A binder for this site on a DUF433 domain-containing protein from Cyanophyceae faces a mixed chemical surface. A strand, a proline-bearing loop and neighbouring helices place aromatic rings among charged side chains and exposed backbone. Covering nonpolar surface releases water favorably, but burying a polar group costs energy unless it finds a new partner.

The target sequence is: MQLEDYFNFLAPNDIRLKGTRVGIETILYDFIHRARTPEEIAQTYPSLTLEQVYATILYYLHNKEAFSKYLADWLEWNHQQVKAQQLNPSPTAIRMRKLRAEQRKKINHAQVSSR

Our starting binder is a 126-residue nanobody: QVQLVESGGGLVQAGGSLRLSCAVSGRTSNIDWMGWFRQAPGKEREFVATIFPSTGLTLYADSVKGRFTISRDTAKNMVFLQMNSLKIEDTALYYCAVRLDNSGSEYNSRDAYDYWGQGTQVTVSS

Co-folded model of the target and the binder:
Amino acid sequence: MQLEDYFNFLAPNDIRLKGTRVGIETILYDFIHRARTPEEIAQTYPSLTLEQVYATILYYLHNKEAFSKYLADWLEWNHQQVKAQQLNPSPTAIRMRKLRAEQRKKINHAQVSSR
Amino acid sequence: QVQLVESGGGLVQAGGSLRLSCAVSGRTSNIDWMGWFRQAPGKEREFVATIFPSTGLTLYADSVKGRFTISRDTAKNMVFLQMNSLKIEDTALYYCAVRLDNSGSEYNSRDAYDYWGQGTQVTVSS
């Protein structure tokens, strides 16, 4: 059994644990950037076994440069998605922003008056 | 739209080394993966190695792991296969292949590759 056999390689930026919908980026982010133990990661994600978590970490350690870039590209993609939504928000997001702004005006007006 | 030309094949004694090259021309942006396959006489084409250009991740068939190394020169759009400790069983026609956009197939299936070269012969003698 090779280490690669734990994963489905759907695309260069989409590598998932077999039998799950969990991408390796979920485990790697928690391990590298949140300093979670493998046991904590496995407890957090019920679809994962501890063996799968360790296999992902081992695969990362054997291919640090590739998976550091994989994770960095995933983080940049998420940042661009957030930025795109801020520049072109959905109709619902526009309505919610307007409602919250109106509510803030009422709160600020009341606070200024009581002072 | 993508053309692949392999070179570097030849006759080599068992235990020897060869380096295959693949020149990739045409539209080369957004290549998902680049790989090598081989076909021995009377056998099906089989996976040898692949590289993901975006991350540099490399993947190998069990039969060549530790002996073969796939690499890439991004500036020249070249893919290489360094073959060390060659065995008689490595005798085959070696094909370079690329995937631009092909859904559903994994890197080790020939169905995951859109464009193929014509192949370069590697012959390992005892």
């Amino acid at each position: 059994m090779q280490l690669e056999d734990y994963f489905n390689f759907l695309a260069p930026n989409d590598i998932r644990l077999k039998g799950t919908r969990v991408g390796i980026e979920t485990i790697l982010y928690d391990f590298i950037h949140r300093a979670r133990t493998p046991e904590e990661i496995a407890q957090t994600y019920p679809s994962l076994t501890l063996e799968q978590v360790y296999a992902t970490i081992l695969y990362y350690l054997h291919n640090k440069e590739a998976f550091s870039k994989y994770l960095a590209d995933w983080l940049e993609w998420n940042h661009q998605q957030v930025k795109a939504q801020q520049l072109n928000p959905s109709p619902t997001a526009i309505r919610m922003r307007k409602l919250r702004a109106e509510q803030r005006k009422k709160i600020n007006h009341a606070q200024v008056s009581s002072r | 739209q993508v053309q692949l030309v392999e070179s570097g094949g030849g006759l080599v004694q068992a235990g020897g080394s060869l380096r295959l090259s693949c020149a990739v021309s045409g539209r080369t942006s957004n290549i998902d993966w680049m790989g090598w396959f081989r076909q021995a006489p009377g056998k099906e084409r089989e996976f040898v190695a692949t590289i993901f250009p975006s991350t540099g991740l490399t993947l190998y068939a069990d039969s060549v792991k530790g002996r073969f190394t796939i690499s890439r020169d991004t500036a020249k759009n070249m893919v290489f296969l360094q073959m060390n400790s060659l065995k008689i069983e490595d005798t085959a026609l070696y094909y370079c292949a690329v995937r631009l956009d092909n859904s559903g197939s994994e890197y080790n299936s020939r169905d995951a590759y859109d464009y193929w070269g014509q192949g370069t012969q590697v012959t390992v003698s005892s």

Every structure and binding outcome here comes from a predictive model, not from measurement. Residues are numbered sequentially along each chain, not by an antibody scheme. Each variant is made from, and compared with, the best design so far, called the parent.

At the start, the binder's CDR1 loop meets the target around Pro12. CDR2 spans target Phe9, Pro12 and the helix bearing Ala66, while CDR3 lies against target Asn8 and Phe9. Framework residues Asp62 and Lys65 hydrogen-bond to target Gln2, and Lys65 forms a salt bridge with target Glu4.

We begin with histidine in place of Leu57 and tyrosine in place of Glu106. The predicted affinity of this variant, set against the parent, comes out far behind. In the parent, Leu57 rests against target Asn63, Ala66 and Phe67, and Glu106 hydrogen-bonds to the backbone of target Phe9. The variant cannot be placed reliably on the target. Disturbing either contact could be responsible, and the two changes cannot be separated.

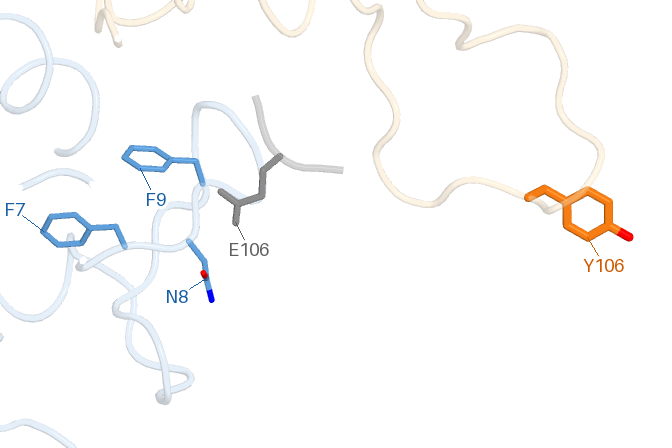
Tyrosine in place of Glu106, laid onto the parent's pose, with the old side chain gray, the new one orange and target Phe7, Asn8 and Phe9 blue. Each close-up shows one of several predicted models, with close polar atoms joined by dashes; the description keeps to bonds found in a majority of the models.

For phenylalanine in place of Trp33, the predicted affinity is severely compromised. This CDR1 tryptophan covers target Leu10, Ala11 and Pro12, and without it no dependable pose emerges. Phenylalanine is also aromatic, so we infer that the larger indole surface matters here.

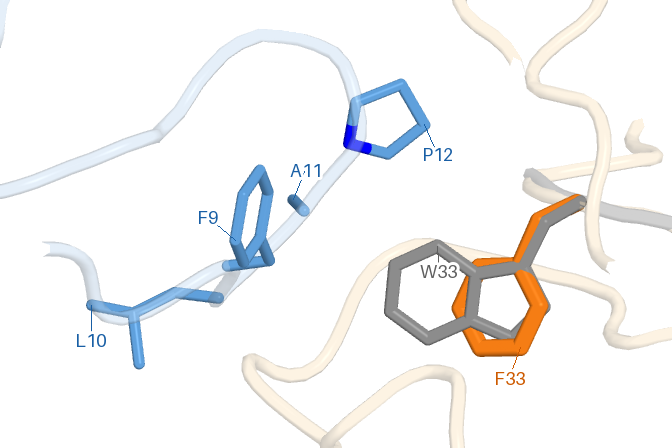
Phenylalanine in place of Trp33, laid onto the parent's pose beside target Leu10, Ala11 and Pro12.

With glycine in place of Asp32 and serine in place of Thr55, the modelled association seems to deteriorate sharply. Asp32 in CDR1 touches target Pro12, and Thr55 in CDR2 meets target Ala66 and Tyr70; the variant has no trustworthy placement. Both changes remove side-chain atoms, plausibly thinning the packing, but neither can be blamed alone.

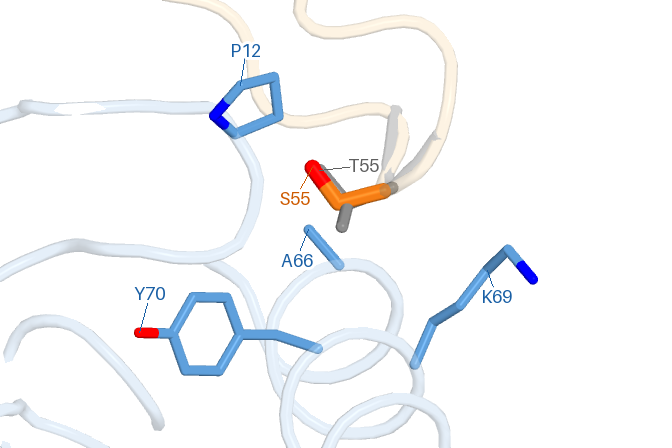
Serine in place of Thr55, laid onto the parent's pose near target Ala66, Lys69 and Tyr70.

The variant with threonine in place of Leu57 and phenylalanine in place of Leu59 is predicted to lose much of its affinity. In the parent, Leu57 faces the target helix and Leu59 lies against target Glu4 and Phe9. The new complex is too uncertain to inspect. Threonine may be too short and polar for one site, or phenylalanine too bulky for the other.

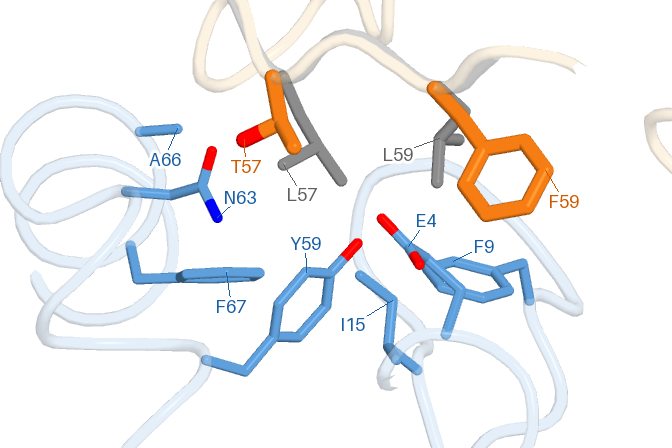
Threonine in place of Leu57 and phenylalanine in place of Leu59, laid onto the parent's pose near target Glu4, Phe9, Ala66 and Phe67.

Next comes isoleucine in place of Thr55, and its computed affinity comes out ahead of the parent's. Isoleucine keeps the contacts with target Ala66 and Tyr70 and also reaches target Lys69, while binder Leu57 now meets target Phe9. Threonine and isoleucine are both branched at the beta carbon, but isoleucine carries an ethyl group where threonine has a hydroxyl. That probably suits a surface made of a methyl group, an aromatic ring and the hydrocarbon stem of a lysine. This variant becomes the parent.

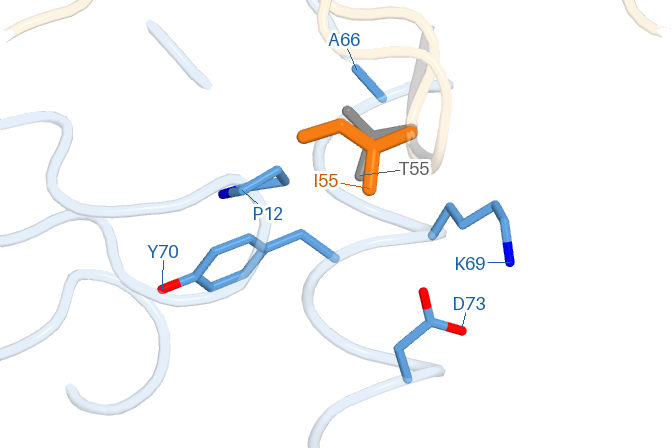
Isoleucine in place of Thr55, with target Ala66, Lys69, Tyr70 and Asp73.

For glycine in place of Leu57 together with proline in place of Tyr107, the expected affinity is badly compromised. Both original side chains touch target Phe9, and Leu57 also bridges to the helix. No credible pose remains. Glycine removes a side chain, and proline removes an aromatic ring while constraining the backbone, so either could undo the packing around that phenylalanine.

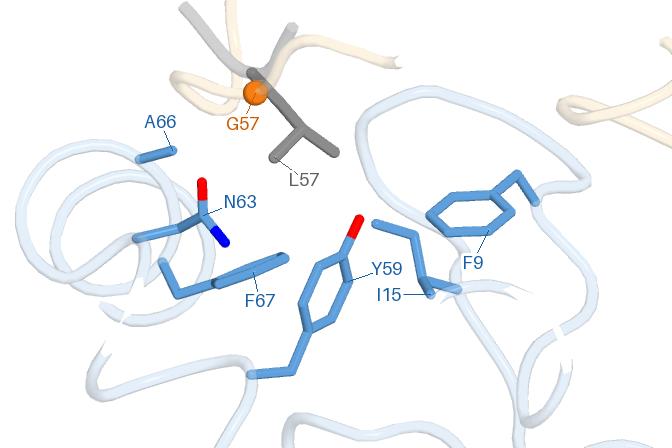
Glycine in place of Leu57, laid onto the parent's pose among target Phe9, Asn63, Ala66 and Phe67.

With leucine in place of Ser105, the predicted association seems to deteriorate. This CDR3 serine has no persistent contact with the target, and leucine only grazes target Leu10. The added hydrocarbon apparently finds little to bury itself against, although the contacts do not show why it does harm.

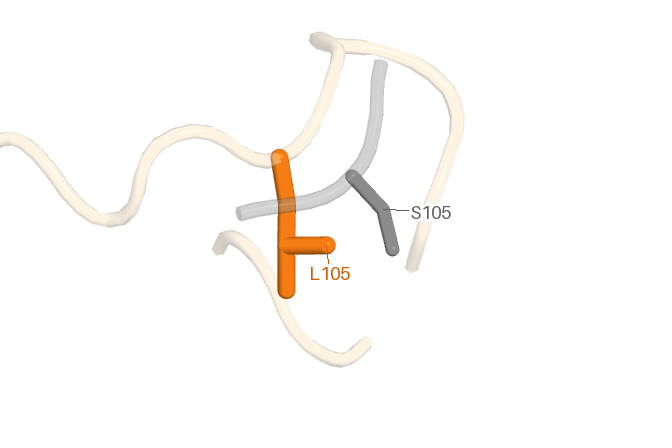
Leucine in place of Ser105, with no target residue close enough to draw.

The variant with aspartate in place of Ile55 loses heavily in computed affinity. Isoleucine lies against target Ala66, Lys69 and Tyr70, whereas the aspartate variant finds no convincing position. A nearby lysine does not guarantee a salt bridge. More likely, this patch rewards nonpolar contact and makes a carboxylate pay for shedding its water.

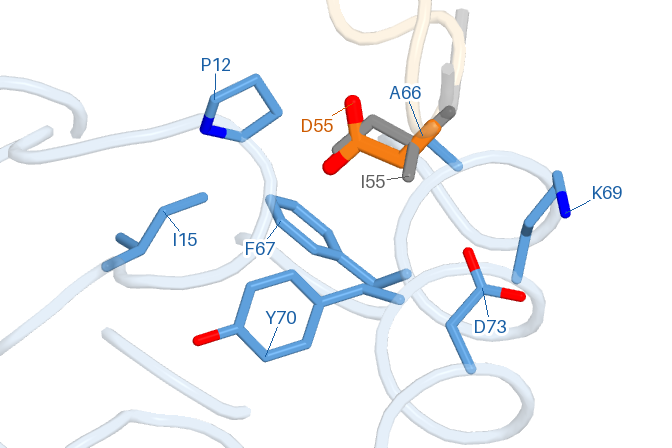
Aspartate in place of Ile55, laid onto the parent's pose near target Ala66, Lys69, Tyr70 and Asp73.

Now consider tyrosine in place of Gly56, whose predicted affinity falls far behind the parent's. The CDR2 glycine just brushes target Ala66. Tyrosine makes no lasting contact, and its neighbour Ile55 loses its hold on that alanine. Glycine may permit a backbone shape or a close approach that a large residue cannot.

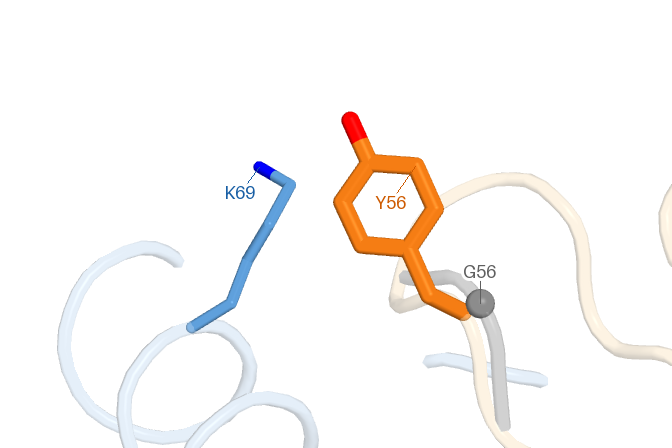
Tyrosine in place of Gly56 near target Lys69, with the parent laid onto the variant's pose.

For glutamate in place of Asp32 and glutamine in place of Glu106, the modelled affinity is improved. Glu32 touches target Pro12, as aspartate does. Gln106 keeps the contact with target Asn8 and the hydrogen bond to the backbone of target Phe9, and adds packing against Phe9 that Glu106 lacks in this parent. A neutral amide may be easier to bury beside a strand than a carboxylate, but the credit cannot be divided between the changes. Both pass into the new parent, alongside Ile55.

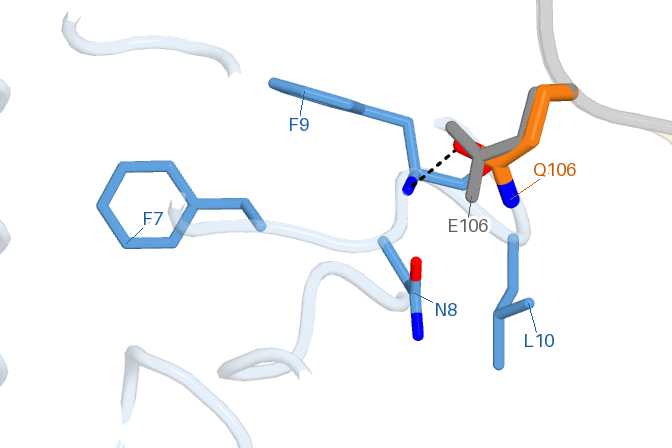
Glutamine in place of Glu106, with target Phe7, Asn8, Phe9 and Leu10.

With leucine in place of Ser105 on this new parent, the computed association seems to weaken. Serine still makes no stable contact, and leucine now skims target Phe9. A loss in both backgrounds suggests that a marginal touch does not repay placing leucine here.

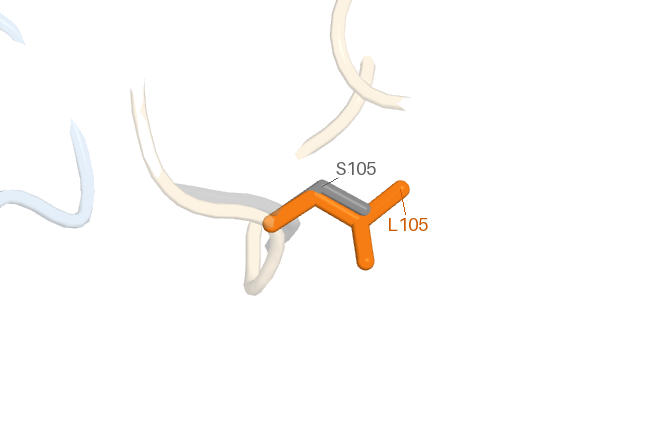
Leucine in place of Ser105, with no target residue near enough to appear.

The variant with phenylalanine in place of Trp33, made from the current parent, loses a great deal of predicted affinity. Tryptophan here covers target Ala11 and Pro12, and the smaller ring again leaves the pose unresolved. The gains elsewhere apparently cannot stand in for the indole.

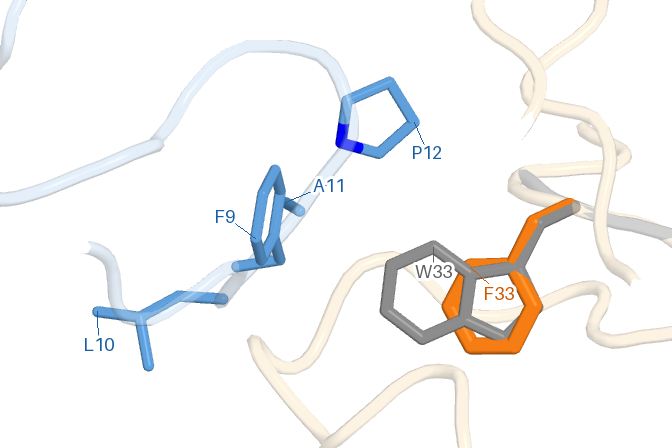
Phenylalanine in place of Trp33, laid onto the parent's pose along target Phe9 through Pro12.

Take serine in place of Leu100 together with leucine in place of Ser105: the expected affinity comes out far behind the parent's. Position 100 in CDR3 has no sustained target contact with either side chain, and Leu105 only brushes target Phe9. The loss exceeds that from Leu105 alone, which implicates Ser100 in this combination. The contacts do not explain it; perhaps Leu100 supports the loop's own shape.

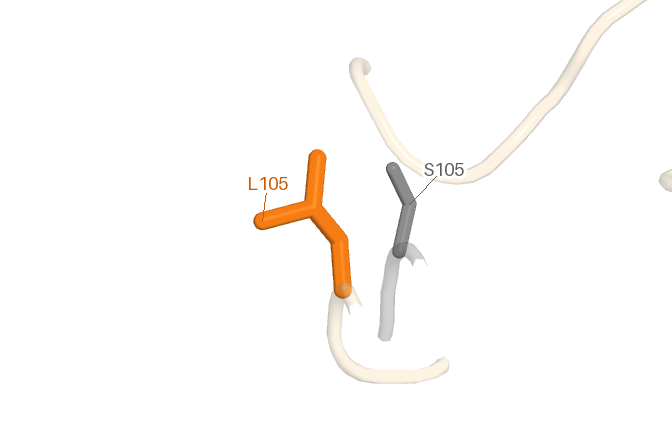
Leucine in place of Ser105, with no target residue within drawing range.

For threonine in place of Tyr107, the predicted affinity is greatly compromised. The CDR3 tyrosine leans on target Phe9, and the threonine variant cannot be positioned with any certainty. Threonine retains a hydroxyl but lacks the ring and its reach, so aromatic packing is probably what matters. The earlier variant containing Pro107 fits this reading.

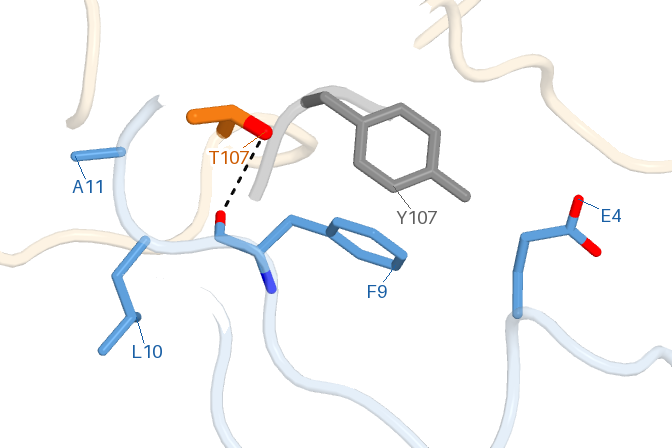
Threonine in place of Tyr107, with target Glu4, Phe9, Leu10 and Ala11.

With methionine in place of Gln106, the modelled association seems to deteriorate markedly. Methionine still lies against target Asn8 and Phe9, but the hydrogen bond to the target backbone is gone. Glutamate and glutamine both make that bond, and methionine is similar in length, so the missing polar partner is the likely cause.

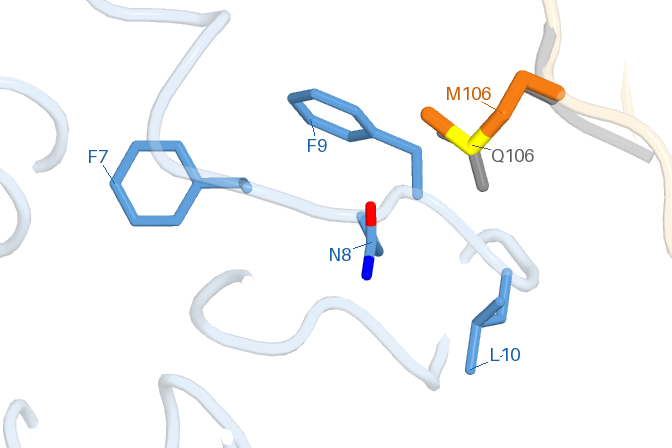
Methionine in place of Gln106, with target Phe7, Asn8, Phe9 and Leu10.

The variant with proline in place of Asn102 roughly keeps its predicted affinity. This CDR3 asparagine has only a glancing contact with target Leu10, and proline has none that persists. The side chain seems to contribute little, and the loop appears to tolerate the constraint. The parent is retained.

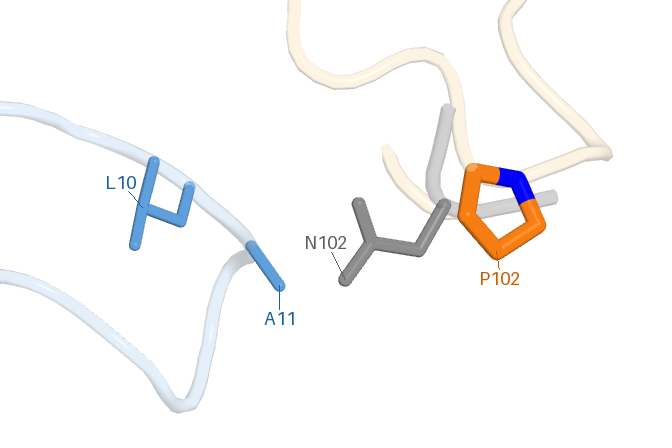
Proline in place of Asn102, with target Leu10 and Ala11.

The best design overall carries glutamate in place of Asp32, isoleucine in place of Thr55 and glutamine in place of Glu106. It is predicted to bind far better than the starting nanobody, and its interface is modelled with confidence.

Its sequence is: QVQLVESGGGLVQAGGSLRLSCAVSGRTSNIEWMGWFRQAPGKEREFVATIFPSIGLTLYADSVKGRFTISRDTAKNMVFLQMNSLKIEDTALYYCAVRLDNSGSQYNSRDAYDYWGQGTQVTVSS

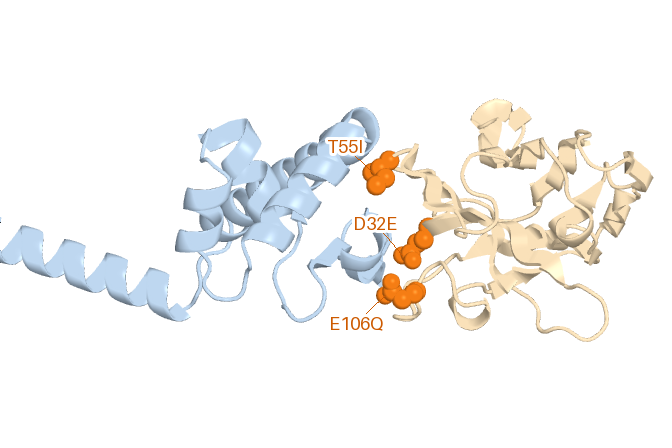
The whole final complex, with the target pale blue, the binder pale orange and the changed side chains Glu32, Ile55 and Gln106 as orange spheres.

The predictions favor a binder that surrounds target Phe9 and Pro12 with large nonpolar side chains. Binder Phe52, Leu57, Leu59 and Tyr107 gather around the phenylalanine, while binder Trp33, Phe52 and Glu32 cover the proline. Single changes support keeping the indole at 33 and the aromatic ring at 107. The evidence for the leucines and Glu32 comes only from paired changes, and Phe52 is untested, as are the framework contacts with target Gln2 and Glu4.

Against the target helix, the predictions favor an aliphatic side chain at binder position 55, with glycine beside it at 56. Against the strand, they favor a side chain at 106 that can hydrogen-bond to backbone, such as glutamine. They argue against shrinking Trp33 or Tyr107, a negative charge at 55, bulk at 56, a nonpolar residue at 106 and leucine at 105, especially with serine at 100. Added hydrocarbon is expected to help where the target offers nonpolar surface to meet it and no hydrogen bond is sacrificed.